# Side-chain replacements in a minibinder against an archaeal cyclophilin-like protein

The target is a cyclophilin-like domain-containing protein from Archaea, and the sequence used may be just one domain of it. The site spans several strands and their adjoining loops, mixing hydrophobic side chains with charged ones.

Target sequence: MAEEVTSQKWNRVIFNFGTGESEWEVRGVLRSLRRMARAIFASLPIETEALSFDGREVLIRLDESLRGEFSKEDRIHRAEEGSIIYRPQLPALSLYSEYREIYEPVEKLGEIQRDSLESLQKVCSESALLYVEMVSGEEE

The binder is a helical minibinder of 63 residues, and each trial makes its replacements in the current lead, the best design so far.

Starting binder: MSEYYRKFEEVLRRIDAMTREEKRAEIRRLNSDPEFLRIAREAQEEAQRKGISLHARLFARLR

Predicted complex (target, then binder):
């Protein structure tokens, strides 16, 4: 019913980034209608490293088992501020703190919650290399 | 391949072999090290100038 629909939109993920001295909690949601969003959510908790680039993007390494096939129908051309983007060929997730045009084989899986955008911007600006723990944000 | 790019790859390879606790501690140490921060910045800037996907190259080499 409504809870089930909301729960699918509520596939909440918490990204706990850290440099050792600083930590940031970034909250987002994964679209449960997307197969790879479900696969990533089912793999939680994930502990891995992330690379930060030029203040606009943080790239989170995913396990090889989460590699996907390239699909032209899933390609997007724009990442809005707060987009969670899946890069099937790495595999990896990119979190964007700013709007960007994208011409690569990527799929949008979700969005960062508005109240976490400031923290995401700090993550993208503070360090080239971070530790990240991804955990379920669902209350069950 | 520049010296900065190679040094950055070596760091990532070393971290990939670490346990969870070791990895977290090493990342903390590296983020307090101005030399590492310089190496990482230079490697990224070089990749951008040369049109090389730093993401794909670094992750492929960590396998």
């Amino acid at each position: 019913m409504a809870e089930e629909v909301t729960s699918q939109k509520w596939n909440r993920v918490i990204f706990n980034f850290g440099t050792g001295e600083s930590e940031w909690e970034v909250r987002g949601v994964l679209r449960s209608l997307r197969r790879m969003a479900r696969a990533i959510f089912a793999s939680l908790p994930i502990e891995t490293e992330a690379l930060s680039f030029d203040g606009r993007e943080v790239l989170i390494r995913l396990d090889e088992s989460l590699r996907g096939e390239f699909s032209k129908e899933d390609r997007i051309h724009r990442a809005e501020e707060g987009s969670i983007i899946y890069r099937p060929q790495l595999p990896a997730l990119s979190l964007y703190s700013e709007y960007r045009e994208i011409y690569e084989p990527v799929e949008k899986l979700g969005e960062i919650q508005r109240d976490s955008l400031e923290s995401l911007q700090k993550v993208c600006s503070e360090s080239a290399l971070l530790y990240v723990e991804m955990v379920s944000g669902e209350e069950e | 391949m520049s010296e900065y790019y190679r040094k950055f790859e070596e760091v990532l390879r070393r971290i990939d072999a670490m346990t969870r606790e070791e990895k977290r501690a090493e990342i903390r140490r590296l983020n307090s090290d101005p030399e590492f921060l310089r190496i990482a910045r230079e490697a990224q800037e070089e990749a951008q100038r040369k049109g090389i996907s730093l993401h794909a190259r670094l992750f492929a080499r960590l396998r």

All structures and binding changes here come from computational prediction, not from measurement.

## Ile27 to Asp

Replacing Ile27 with Asp is expected to reduce affinity sharply. From helix 2, the isoleucine rests against target Thr19, Leu129, Leu130 and Tyr131, whereas the variant cannot be placed reliably. Burying a carboxylate on this largely nonpolar patch is probably too costly.

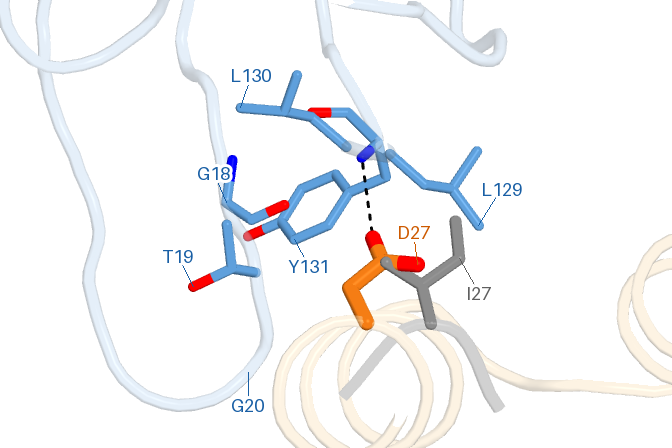
Ile27 to Asp near target Thr19, Leu129, Leu130 and Tyr131, with the old side chain gray, the new one orange and target residues blue. Throughout, dashed lines are the polar contacts of just the one model drawn; the text goes by what most predictions agree on, which may be fewer bonds.

## Leu58 to Gln

Leu58 to Gln is expected to enhance affinity, and becomes the current lead. The leucine, in helix 4, only grazes target Leu51, and the glutamine makes no consistent contact. Binder Phe59 shifts from target Leu59 and Arg61 toward Phe53, so the benefit may be indirect.

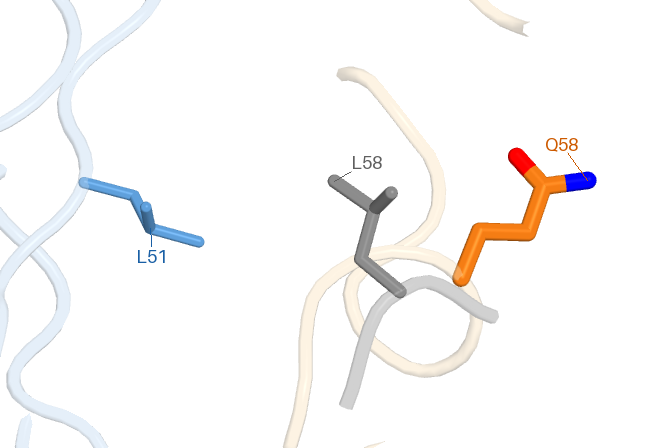
Leu58 to Gln beside target Leu51.

## Ala60 to Phe

With Ala60 to Phe, expected affinity is essentially unchanged, so alanine stays. The ring extends this helix 4 contact from target Leu90 to Leu51 and Leu59, while binder Arg28 loses a salt bridge to target Glu21. Extra hydrophobic contact here brings no net gain.

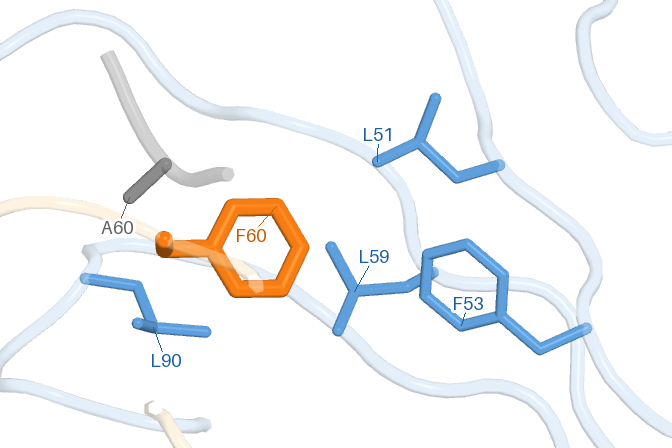
Ala60 to Phe near target Leu51, Leu59 and Leu90, with the old binder superposed on the new pose.

## Arg20 to Pro, Asn31 to Ala and Gln44 to Leu

Together, Arg20 to Pro, Asn31 to Ala and Gln44 to Leu are expected to reduce affinity greatly. No dependable binding mode emerges. In the current lead, Arg20 pairs with target Glu47, Asn31 hydrogen-bonds to target Ser127 and the Leu129 backbone, and Gln44 to the target Ser52 backbone. None of the new side chains can do this, but their effects cannot be separated.

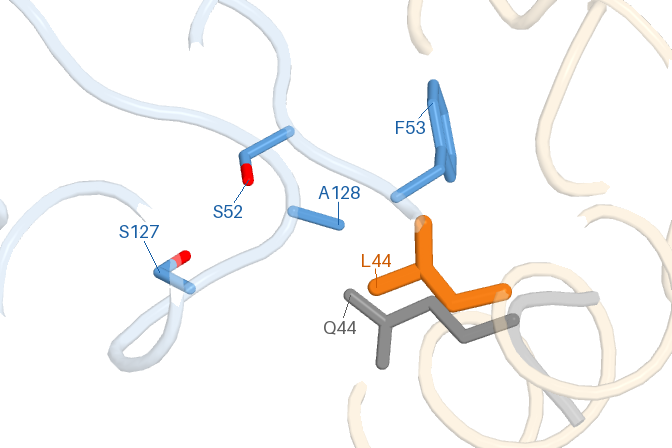
Gln44 to Leu near target Ser52 and Phe53, with the variant superposed on the earlier pose.

## Gln44 to Asn

Shortening Gln44 to Asn is expected to reduce affinity. This helix 3 residue still meets target Phe53 but loses its hydrogen bond to Ser52, and binder Phe59 moves off that ring. The shorter reach may alter how the binder seats on this loop.

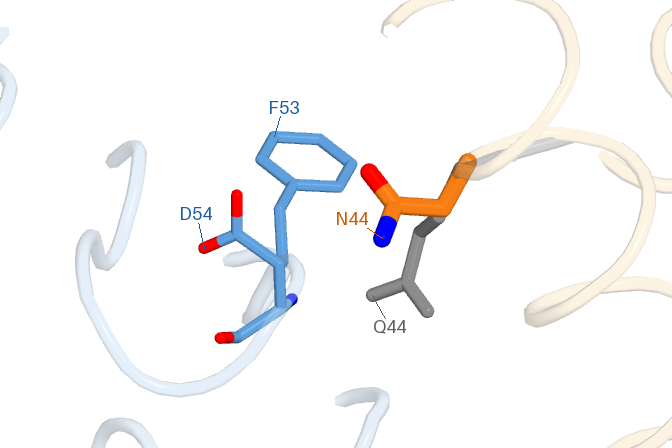
Gln44 to Asn near target Phe53 and Asp54, with the old binder superposed on the new pose.

## Arg20 to Pro, Asn31 to Ala and Ser53 to Leu

A large drop in affinity is expected from Arg20 to Pro, Asn31 to Ala and Ser53 to Leu. The binder's position again becomes uncertain. Its loop residue Ser53 only skims target Asp54 and Arg100, so suspicion falls on the recurring pair: proline may distort helix 2, and alanine gives up the Asn31 hydrogen bonds.

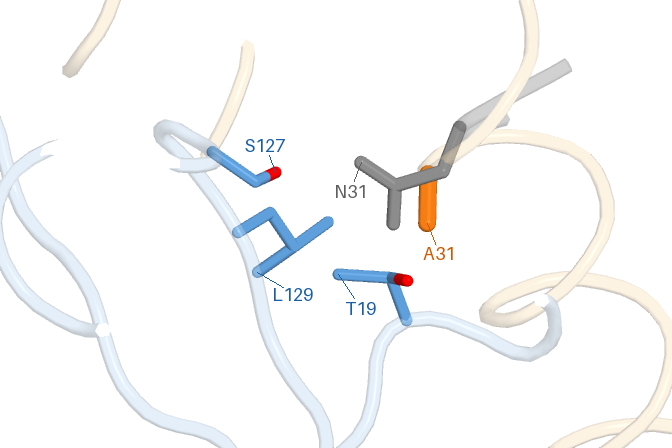
Asn31 to Ala near target Thr19, Ser127 and Leu129, with the variant superposed on the earlier pose.

## Phe36 to Val, Ala40 to Ile and Ala56 to Met

Combining Phe36 to Val, Ala40 to Ile and Ala56 to Met is expected to reduce affinity. Val36 gives up the phenylalanine's contact with target Leu129, Ile40 settles against target Ala128, and Met56 merely brushes target Leu90. Binder Phe8 and Leu12 also lose contacts, and Asn31 its bond to target Ser127. The added bulk apparently fails to compensate.

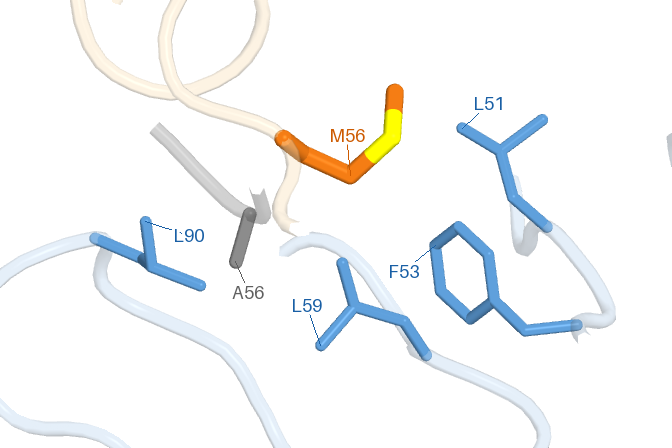
Ala56 to Met near target Leu51, Phe53, Leu59 and Leu90.

## Arg24 to Glu

Reversing a charge, Arg24 to Glu is expected to reduce affinity substantially. The arginine, in helix 2, forms a salt bridge with target Glu47 and a hydrogen bond with Tyr131. Glutamate still lies against the tyrosine but makes neither bond, and is probably repelled by this acidic region.

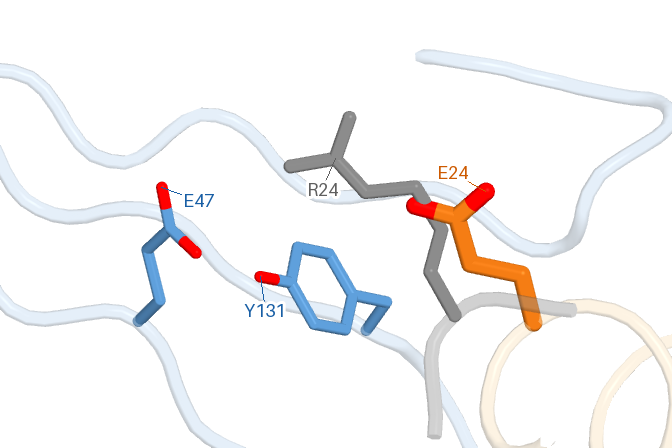
Arg24 to Glu near target Glu47 and Tyr131.

## Arg28 to Tyr

Arg28 to Tyr is expected to enhance affinity and is carried forward. The arginine hydrogen-bonds to the backbone of target Gly20 and pairs with Glu21; the tyrosine instead lies along Gly18, Thr19 and Gly20. Glycines leave the backbone exposed, which plausibly suits a flat ring. Binder Ile27 also gains contact with target Glu49.

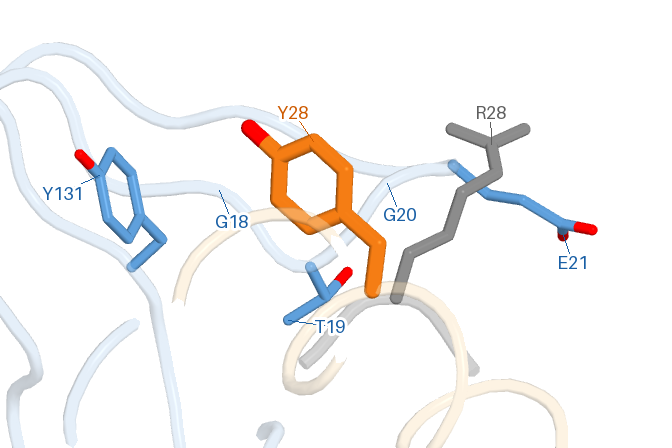
Arg28 to Tyr beside target Gly18, Thr19, Gly20 and Glu21.

## Phe36 to Arg

For Phe36 to Arg, the expectation is a steep reduction in affinity. The helix 3 phenylalanine covers target Leu129, and with arginine the complex is no longer modelled convincingly. As the valine trial also suggests, that leucine seems to need a large nonpolar partner.

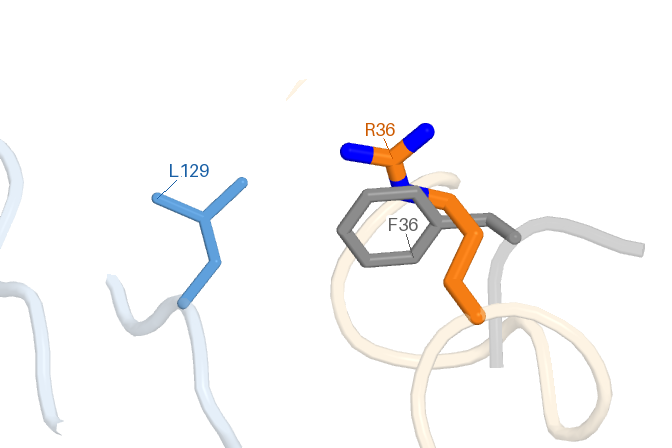
Phe36 to Arg beside target Leu129, with the variant superposed on the earlier pose.

## His55 to Tyr

His55 to Tyr is expected to leave affinity about the same and is not kept. The helix 4 histidine contacts target Phe53, Glu57 and Leu59, while tyrosine only brushes Glu57. Those histidine contacts appear dispensable.

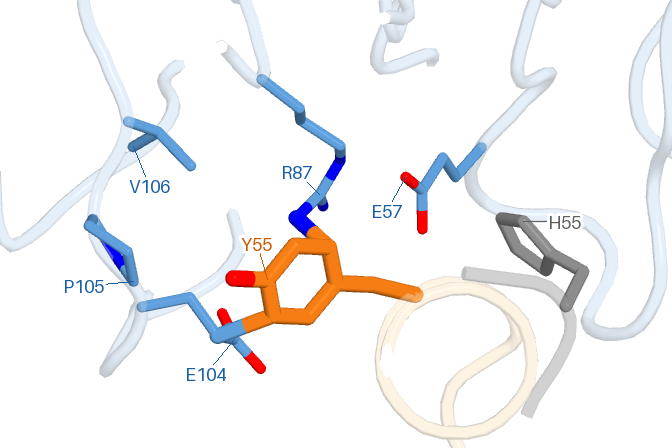
His55 to Tyr near target Glu57, Arg87 and Glu104, with the old binder superposed on the new pose.

## Phe59 to Leu

Little change in affinity is expected from Phe59 to Leu, so the current lead stands. The ring contacts target Leu51, Leu59 and Arg61, whereas the new leucine just grazes Leu51. Despite looking well engaged, this phenylalanine seems to contribute little.

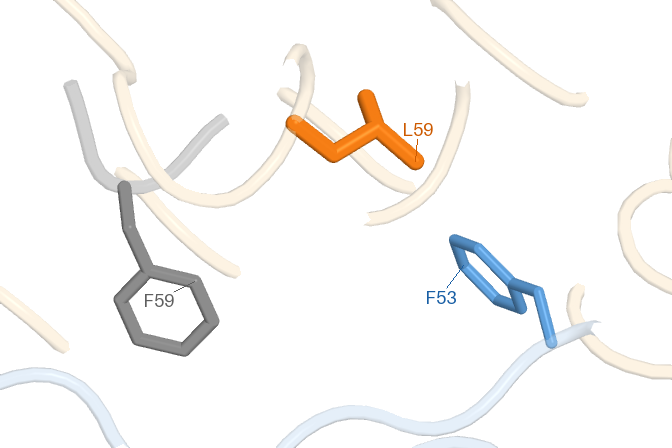
Phe59 to Leu near target Phe53, with the old binder superposed on the new pose.

## Arg24 to Glu, Asn31 to Lys and Phe59 to Tyr

Arg24 to Glu, Asn31 to Lys and Phe59 to Tyr are jointly expected to reduce affinity severely. The variant finds no well-defined placement. Glu24 is already unfavorable alone, so this says little about putting a long lysine at the Asn31 hydrogen-bonding site or a hydroxyl on Phe59.

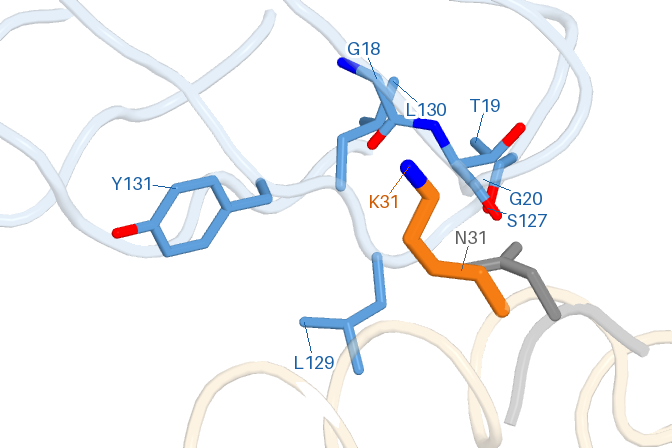
Asn31 to Lys near target Thr19, Ser127 and Leu129, with the variant superposed on the earlier pose.

## Arg20 to Pro, Tyr28 to Arg and Gln44 to Ala

The set of Arg20 to Pro, Tyr28 to Arg and Gln44 to Ala is expected to reduce affinity considerably. Pro20 loses target Glu47, Arg28 retreats to target Gly20, and Ala44 only skims target Phe53 and Asp54. Binder Asn31 also loses its bond to target Ser127. Undoing the favorable tyrosine probably contributes, but all three could matter.

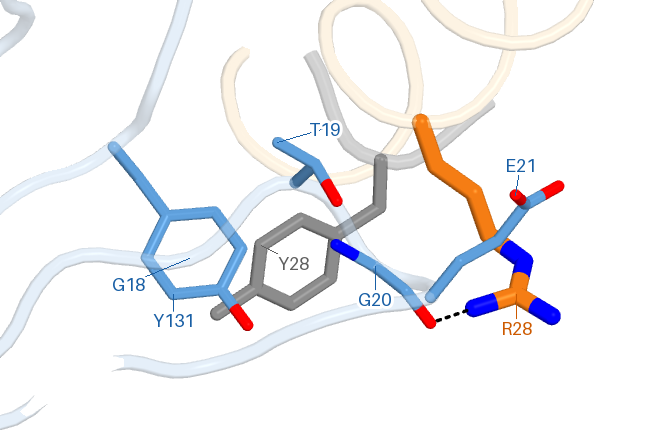
Tyr28 to Arg beside target Gly18, Thr19, Gly20 and Glu21.

## Leu12 to Val, Lys23 to Ser and Gln44 to Ala

Affinity is expected to fall a long way with Leu12 to Val, Lys23 to Ser and Gln44 to Ala. Val12, in helix 1, loosens its hold on target Leu51, and Ser23 cannot keep the salt bridge to target Glu49. Ala44 retains target Phe53 but loses Ser52 and Ala128. Binder Arg61 picks up Glu49, though close to the target's own Arg61. The smaller side chains probably leave the interface underfilled.

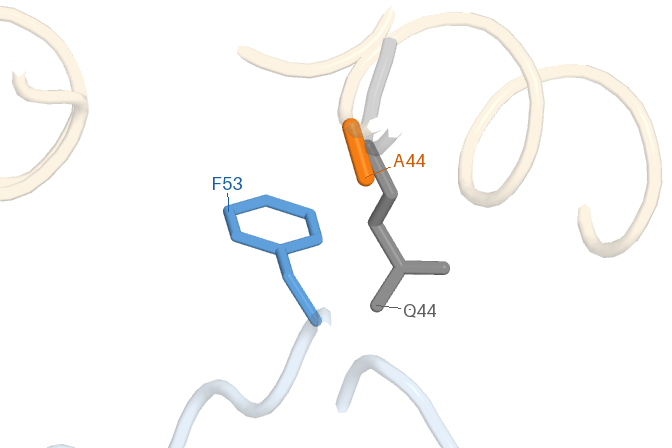
Gln44 to Ala beside target Phe53, with the old binder superposed on the new pose.

## Tyr5 to Lys, Arg20 to Ser and His55 to Leu

Tyr5 to Lys, Arg20 to Ser and His55 to Leu together are expected to enhance affinity, and all are kept. Neither residue at position 5 engages the target consistently. Ser20 touches target Glu47 without a salt bridge, and Leu55 retains only target Phe53. Binder Ala47 and Ser53 now meet target Asp54, and the binder's Gly51 backbone hydrogen-bonds to target Arg100.

This reseating may explain the gain, though no single replacement can be credited. Gln44 loses its bond to target Ser52, so neither that bond nor the Arg20 salt bridge appears essential.

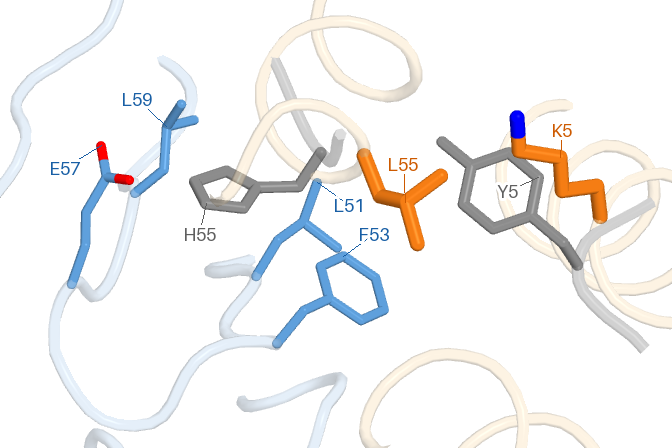
His55 to Leu and Tyr5 to Lys, with target Leu51, Phe53, Glu57 and Leu59.

## The resulting design

The best design carries Tyr5 to Lys, Arg20 to Ser, Arg28 to Tyr, His55 to Leu and Leu58 to Gln. Its interface is predicted with confidence, and its expected affinity is far higher than the starting binder's.

Final binder: MSEYKRKFEEVLRRIDAMTSEEKRAEIYRLNSDPEFLRIAREAQEEAQRKGISLLARQFARLR

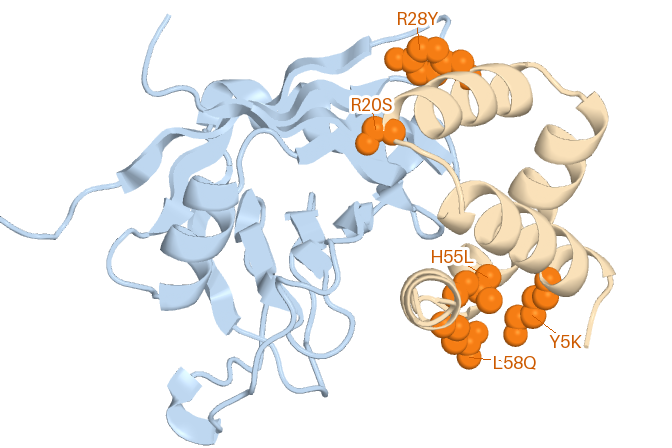
The final complex, with the target pale blue, the binder pale orange and side chains that differ from the start as orange spheres.

## What this target wants from a binder

The predictions favor nonpolar cover for the target's Leu129 to Tyr131 stretch, supplied by binder Ile27 and Phe36, and tyrosine at binder position 28 against the target's Gly18 to Gly20 segment. They prefer arginine to glutamate at binder position 24, and glutamine to asparagine at 44 and to leucine at 58. Binder Asn31, with its hydrogen bonds, Lys23, paired with target Glu49, and Leu12, against target Leu51, look worth keeping, although they change only in combinations.

Target Phe53 is surrounded by residues from binder helices 1, 3 and 4, yet binder positions 55, 59 and 60 each tolerate a substitute. The predictions argue against charges at binder positions 27 and 36, an acid at 24 and, less certainly, proline at 20.